The target is an XRE family transcriptional regulator from Enterobacterales.

Target sequence: MSISQGDKLALIRDSERLTKQQLVDLVGLNYTTYHGYERDKSRMTLDSAIKIFGHPRFHKYQDWFMYDRTDPSRGQIAPALAHNGPEKTQSDHSEKQTG

Starting nanobody, numbered sequentially along the chain: EVQLLESGGGEVQPGGSLRLSCAASGFTFSKYALSWYRQAPGKQREWVSVILISGRTIYAESVKGRFTISRDNAKNTLYLQMSSLRAEDTAVYYCARAEGVFAESGVDSWGQGTLVTVKP

Co-folded model of the target and the binder:
């Protein structure tokens, strides 16, 4: 299963609860340039990738974006799909013990 | 309690169209990304499409250009419009709420499924 770079960027941004404007302000990109990346209208440059994944907020998605890999022991994860988080599992001691 | 109920499956000829529906309850529908998965006989369940909270839609390569995912937040209903159907689209189709990562392991709630059969 493969998805485009633009789709991956949108997933990462959605996971962080950001608008496109907020993301570009954080990483120092031009809005129109970034918008083109999300729509797959232009190829992301190496410079843009460094600005995005060099930022502390997005570094954790680098391996997933580039390689379709995660490594939780090194803090590399895939983007989450829900904004409100998981329903709390309040059964005693189960939620965090199965990390 | 989260409930997801698919409908709209049936038999169709190759090249035909079907529209699947998924009625959702037990959660704030508009606050979640929603997905379609499918499972063909003898195969593992595979992801088909997702619609994000932002409204952005993403499709598996095998269905891109033929399927359209949509949602109606007022009706708490997820849809999959399928067109140009092929024999390989024969599967049980599942509605899913995802909270985790972009993978089946990130699904926290599944529907019961609706069967789509594309006659050869």
């Amino acid at each position: 299963m493969s998805i485009s770079q633009g789709d991956k960027l949108a997933l990462i941004r959605d996971s962080e609860r950001l608008t496109k404007q907020q993301l570009v302000d954080l990483v120092g990109l031009n809005y129109t340039t970034y918008h083109g990346y999300e729509r797959d209208k232009s190829r992301m440059t190496l410079d843009s990738a460094i600005k995005i994944f060099g930022h502390p907020r997005f570094h954790k998605y680098q391996d997933w974006f580039m390689y379709d890999r995660t490594d939780p022991s090194r803090g590399q994860i895939a983007p989450a799909l829900a904004h409100n988080g998981p329903e709390k599992t309040q059964s005693d001691h189960s939620e965090k013990q199965t990390g | 309690e989260v409930q997801l109920l698919e409908s709209g499956g049936g038999e169709v000829q190759p090249g035909g169209s079907l529209r699947l529906s998924c009625a959702a309850s037990g959660f704030t529908f508009s606050k979640y990304a929603l997905s379609w998965y499918r499972q063909a006989p003898g195969k593992q369940r595979e992801w088909v499409s997702v619609i994000l909270i932002s409204g952005r839609t993403i499709y598996a390569e095998s269905v891109k250009g033929r399927f359209t995912i949509s949602r109606d937040n007022a009706k708490n209903t997820l849809y999959l419009q399928m067109s140009s159907l092929r024999a390989e689209d024969t599967a049980v189709y599942y509605c899913a709420r995802a909270e985790g990562v972009f993978a089946e392991s990130g699904v926290d709630s599944w529907g019961q499924g609706t069967l789509v059969t594309v006659k050869p």

All structures and effects on binding described here are computed, and should be read as plausible estimates rather than measurements.

## Variant 1: K31->S

The CDR1 swap K31->S leaves predicted affinity about the same. Lysine and serine both only graze target H83, so the positive charge appears to contribute little. Elsewhere, binder V101 gains contact with target L81, while binder E99 loses its packing against target A82. The starting sequence remains the working design.

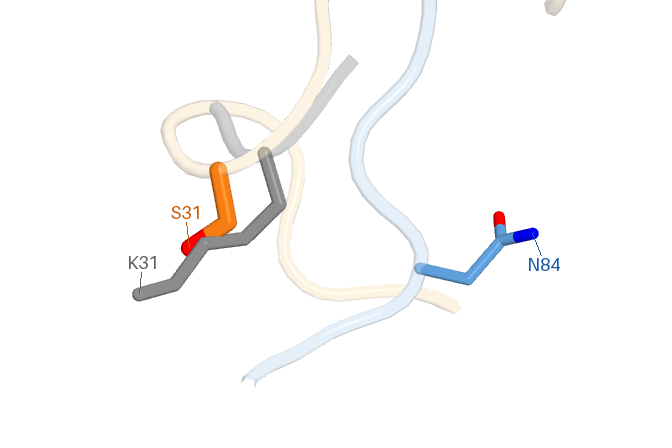
K31->S is shown near target N84, with the old side chain in gray, the new one in orange and target residues in blue. The close-ups each come from a single predicted structure, whose polar contacts are dashed; some don't hold up in repeat predictions, and the text doesn't count them.

## Variant 2: S54->R + I58->R

With S54->R + I58->R in CDR2, predicted affinity is lower, and neither swap is kept. Binder S54 lies at the margin of target D14, whereas binder I58 rests against target I3, D7 and L11. The variant cannot be placed reliably, so its contacts are unknown. A long, charged arginine may suit the nonpolar I3 and L11 poorly, although this pair alone cannot assign the loss.

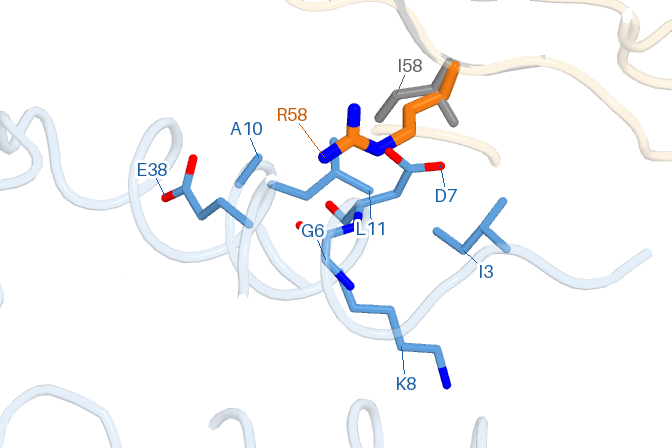
I58->R is laid onto the working design's pose, near target I3, D7 and L11.

## Variant 3: K31->E + L52->W

K31->E in CDR1 + L52->W in CDR2 scores below the working design and is dropped. Binder K31 is peripheral, but binder L52 sits against target L11 and D14, on a helix. No dependable model of the new complex emerges. Tryptophan may be too bulky for that surface, though the charge reversal at position 31 could also contribute.

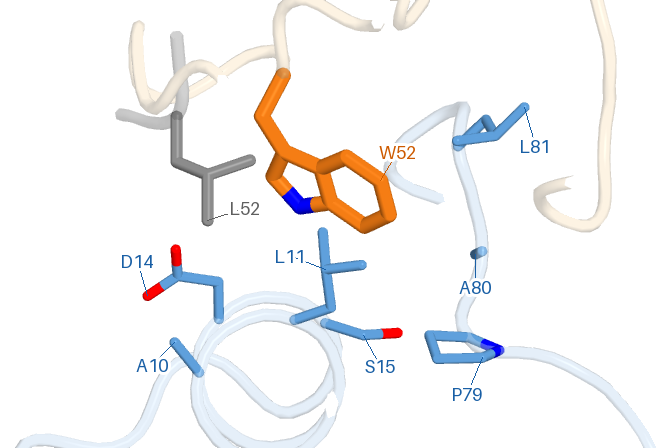
L52->W is shown with target residues including L11, D14 and L81.

## Variant 4: R97->K + F102->M

The CDR3 pair R97->K + F102->M is computed to be roughly neutral and is not retained. Neither residue at binder position 97 contacts the target consistently. Binder F102 covers target M1, I3, L11 and L81, of which methionine keeps L11 and L81. A flexible nonpolar side chain thus seems an adequate substitute for the ring.

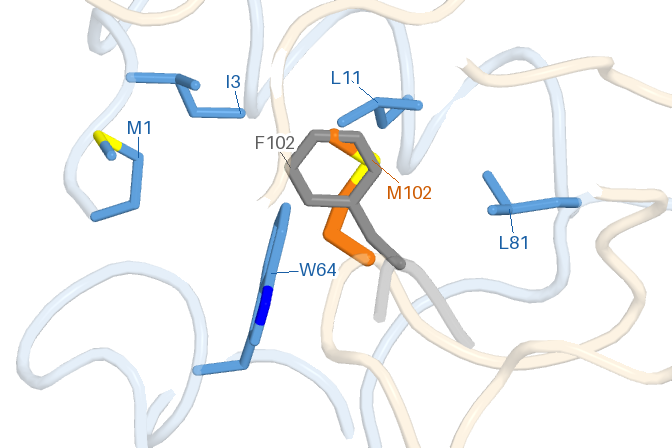
F102->M is shown among target M1, I3, L11, W64 and L81.

## Variant 5: S54->R

On its own, S54->R scores about level with the working design, which stays unchanged. Serine skims target D14, and arginine extends toward target R17 and L18 as well, without engaging any of them firmly. This tolerance points to I58->R as the likelier cause of the loss in variant 2.

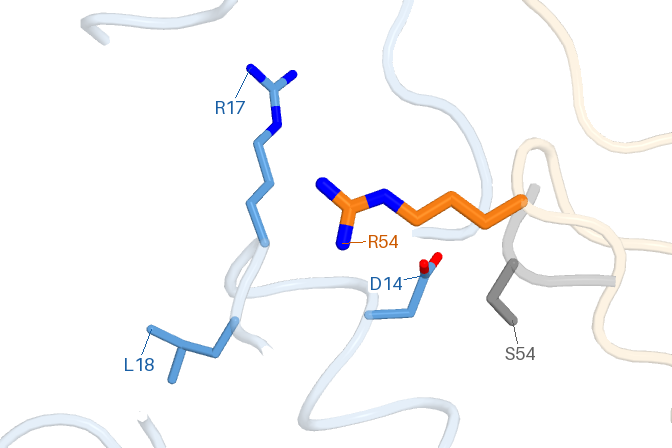
S54->R is shown beside target D14, R17 and L18.

## Variant 6: I58->L

I58->L is predicted to destabilize the complex and is discarded. The original isoleucine contacts target I3, D7 and L11, while the leucine variant has no reliable placement. The two residues match in size and are similarly nonpolar, which suggests that this site depends on shape, perhaps on the branch that isoleucine carries next to the backbone.

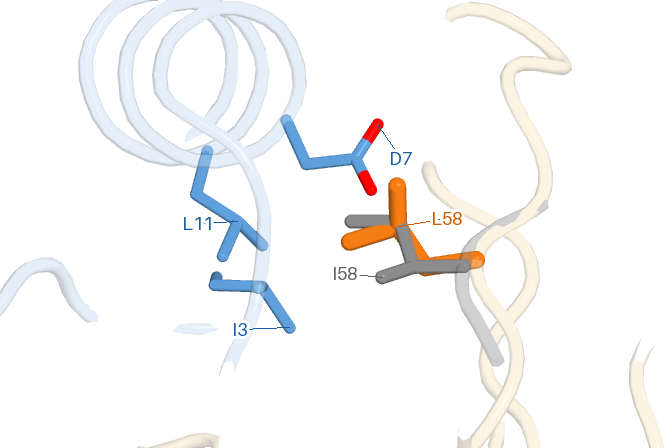
I58->L is shown with target I3, D7 and L11.

## Variant 7: A33->F + L52->N + V101->F

A33->F + L52->N + V101->F, one swap in each CDR, is inferior by the score and is not kept. In the working design, A33 meets target L81, L52 meets target L11 and D14, and V101 meets target A78. The new arrangement is uncertain. The phenylalanines may crowd the target loop, or asparagine may be too polar beside L11, but these effects cannot be separated.

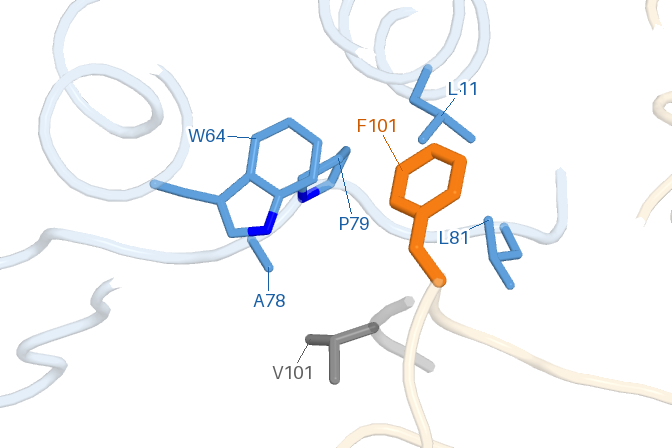
V101->F is laid onto the working design's pose, near target L11, W64, A78, P79 and L81.

## Variant 8: K31->S + L52->V + E99->T

Predicted affinity is higher with K31->S + L52->V + E99->T, which becomes the working design. Binder S31 now forms a backbone-to-backbone hydrogen bond with target H83. The smaller V52 keeps target L11 but releases target D14, which gains a hydrogen bond from binder S54. In CDR3, T99 preserves the backbone bond to target L81 and loses the packing against target A82.

The added hydrogen bonds may explain the gain. K31->S was neutral alone, so the other swaps or the combination probably matter.

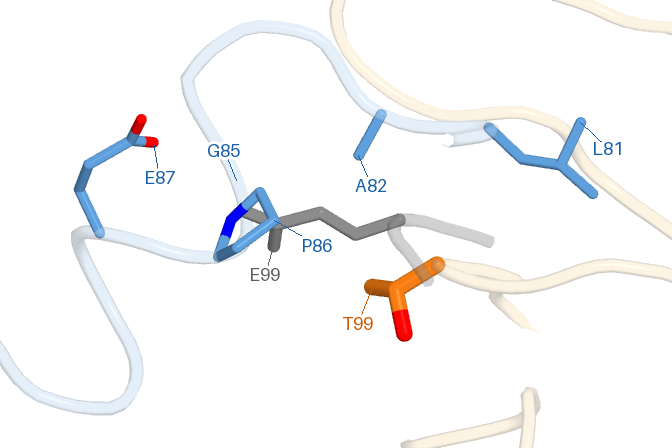
E99->T is shown near target L81, A82, G85, P86 and E87.

## Variant 9: R56->L + S105->G

R56->L in CDR2 + S105->G in CDR3 makes no clear difference to predicted affinity and is not adopted. Binder R56 forms salt bridges with target D7 and E38, bonds to the E38 backbone and lies against target A10. Leucine instead covers target A10, L11 and D14, while binder K64 takes up a salt bridge to D7. Binder position 105 has no consistent contact either way.

Binder V52 and F102 also lose target L11, and binder V101 loses target A78. The gains and losses appear to balance, so the arginine seems replaceable.

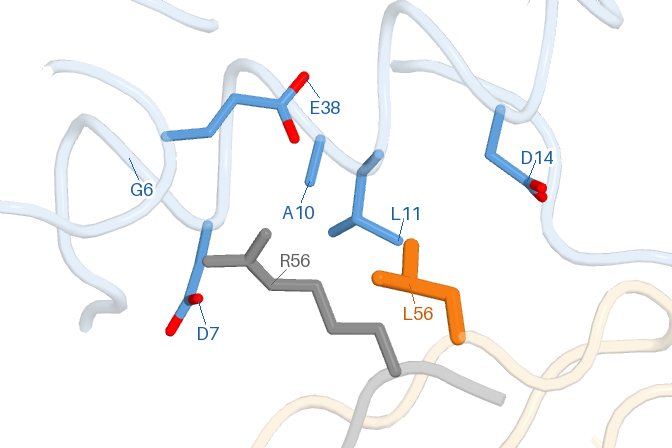
R56->L is shown with target D7, A10, L11, D14 and E38.

## Variant 10: Y32->H + R56->S + A98->G

Y32->H + R56->S + A98->G scores far below the working design and is rejected. The swaps alter the binder's contacts with target A82 (from Y32), D7, A10 and E38 (from R56), and L81 (from A98), and no trustworthy pose results. Given variant 9, losing the arginine's salt bridges is unlikely to be the whole explanation. Every new side chain is smaller, so packing may thin out in all the CDRs at once.

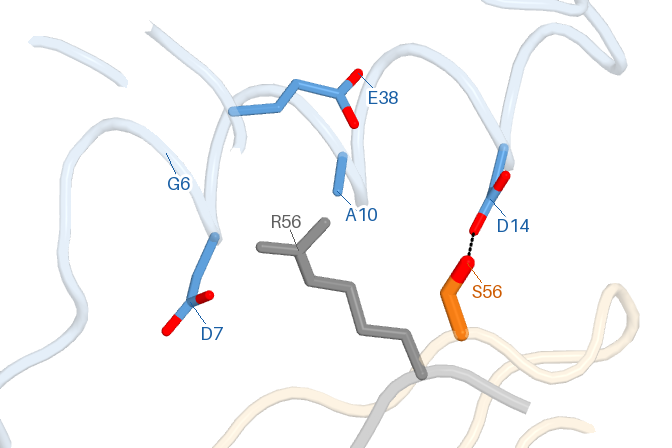
R56->S is shown with target D7, A10, D14 and E38.

## Variant 11: F102->M

Predicted affinity is essentially unchanged by F102->M alone, and the working design keeps phenylalanine. The ring here contacts target M1, I3, L11 and W64, whereas methionine only brushes L11. Binder V101 also loses target A78. The contacts do not explain why this costs so little, but the result agrees with variant 4.

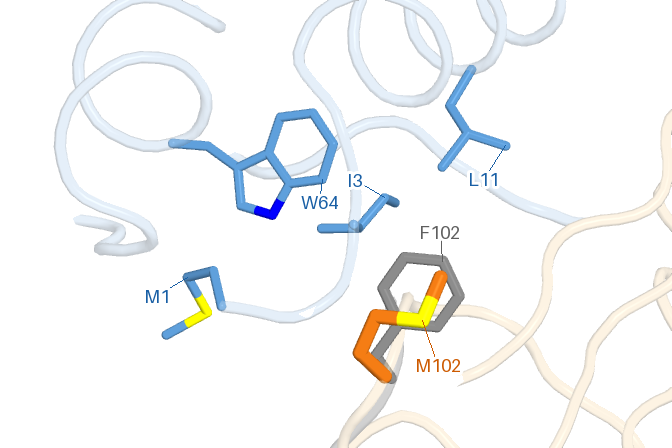
F102->M is shown among target M1, I3, L11 and W64.

## Variant 12: S31->V

S31->V is about equivalent by the score and is not carried forward. Valine makes the same backbone hydrogen bond to target H83 as serine. Because that bond uses only main-chain atoms, the side chain probably has considerable freedom.

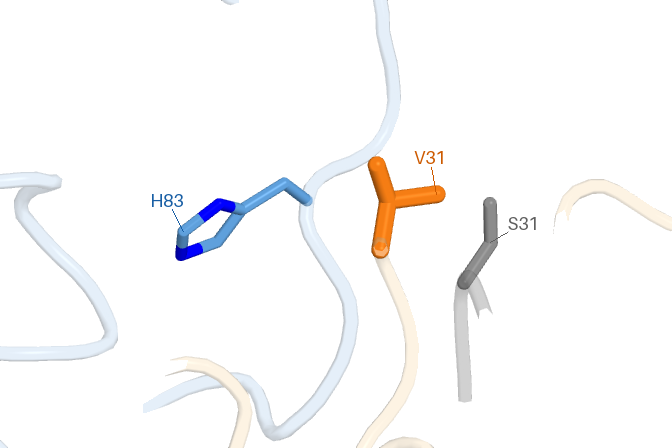
S31->V is shown beside target H83.

## Variant 13: A33->T + S54->E

A33->T + S54->E is computed to be unfavorable and is set aside. Binder A33 both nestles against target L81 and bonds to its backbone, while binder S54 hydrogen-bonds to target D14. The variant's contacts cannot be established. A branched threonine could obstruct the close backbone approach, and glutamate could be repelled by D14; either might account for the loss.

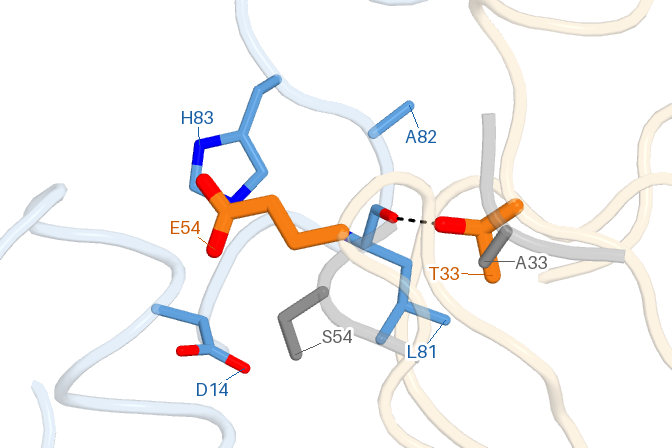
A33->T + S54->E is shown with target D14, L81, A82 and H83.

## Variant 14: I53->V + R56->Y

The CDR2 pair I53->V + R56->Y scores above the working design and replaces it. Binder V53 retains target H83 but gives up target A82. Binder Y56 exchanges the arginine's salt bridges for a hydrogen bond to target D7 and lies against both D7 and A10. Binder V52 shifts from target L11 to D14, binder S54 adds a backbone hydrogen bond to D14, and binder V101 loses target A78.

Tyrosine offers a broad ring and a polar tip, which plausibly suit this partly nonpolar, partly acidic helix face. Neither swap is tested alone, however.

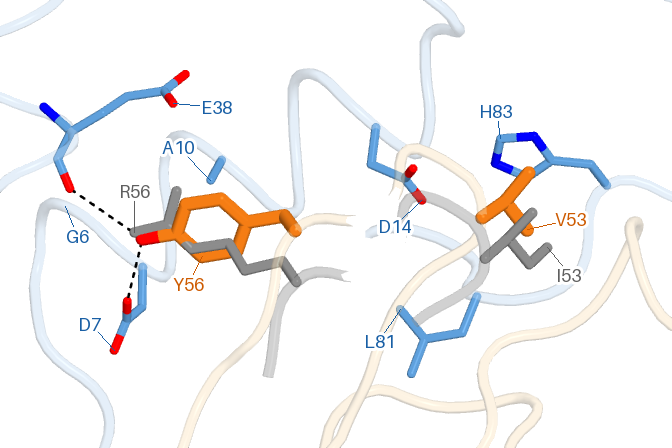
I53->V + R56->Y is shown with target residues including D7, A10, D14 and H83.

## Variant 15: F102->L + A103->G

F102->L + A103->G in CDR3 is predicted to stabilize the complex, and both swaps are kept. By this stage binder F102 only grazes target M1, whereas leucine settles against target M1, I3 and L81. Binder position 103 stays in marginal contact with M1.

The pairing with the target loop also shifts. Binder T99 moves its backbone bond from target L81 to A82, while binder G100 bonds to the L81 backbone and binder A98 gains contact with L81. Binder Y32 and A33 lose their hydrogen bonds to target N84 and L81, respectively. Restored nonpolar packing, perhaps helped by glycine's flexibility, is a reasonable explanation for the gain.

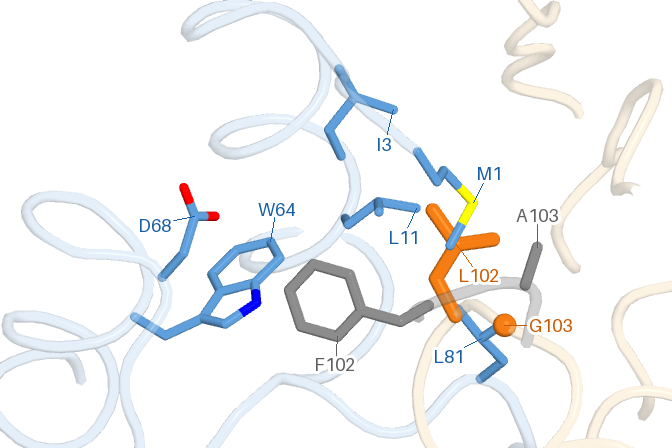
F102->L + A103->G is shown with target residues including M1, I3 and L81.

## Variant 16: A98->Q

The CDR3 swap A98->Q is superior by the score and enters the working design. Glutamine makes less contact with target L81 than alanine does, and binder L102 loses L81 too. Meanwhile the earlier loop pairing returns: binder A33 and T99 bond to the L81 backbone and binder Y32 to target N84, replacing the backbone bonds gained in variant 15. The benefit therefore seems indirect, arising from how the neighboring residues sit.

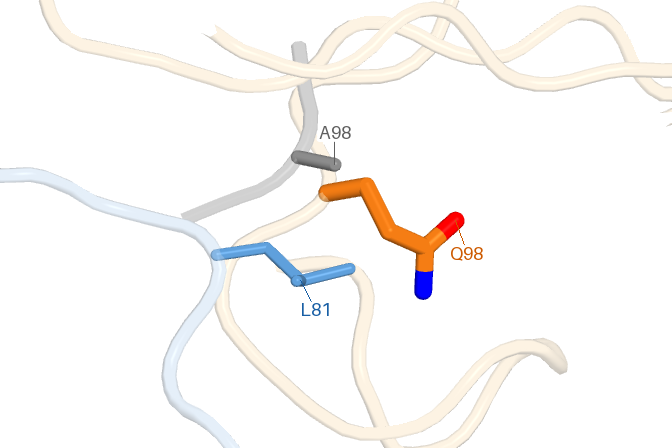
A98->Q is shown beside target L81.

## Final design

Variant 16 is the best design overall, with a confidently modelled interface and a predicted affinity far higher than that of the start. It carries K31->S + L52->V + I53->V + R56->Y + A98->Q + E99->T + F102->L + A103->G.

Final sequence: EVQLLESGGGEVQPGGSLRLSCAASGFTFSSYALSWYRQAPGKQREWVSVIVVSGYTIYAESVKGRFTISRDNAKNTLYLQMSSLRAEDTAVYYCARQTGVLGESGVDSWGQGTLVTVKP

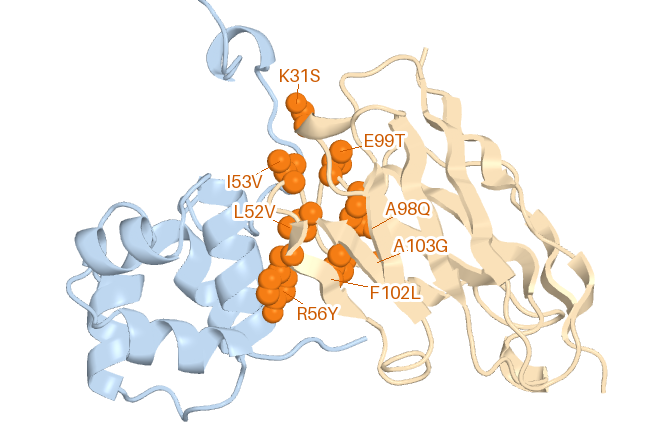
The whole final complex is shown with the target in pale blue, the binder in pale orange and side chains that differ from the start as orange spheres.

## What the predictions favor

Along the target loop from L81 to N84, the predictions favor backbone pairing through binder positions 31, 33 and 99, supported by Y32 and V53. Position 31 accepts serine or valine, while position 33 appears best left as alanine. Glutamine is preferred to alanine at 98, despite making little direct contact.

On the target helix bearing D7, A10, L11 and D14, they favor isoleucine at binder position 58, a modest aliphatic residue at 52, a hydrogen-bonding serine at 54 and tyrosine at 56. The support for the last three comes from combined swaps. Target M1 and I3 are covered by binder framework W47 and a nonpolar residue at 102, which need not be aromatic; leucine followed by glycine fares best.

The clearest change to avoid is replacing binder I58, even with leucine. Combined swaps also argue against larger residues at 33, tryptophan or asparagine at 52, a negative charge at 54, and shrinking positions 32, 56 and 98 together.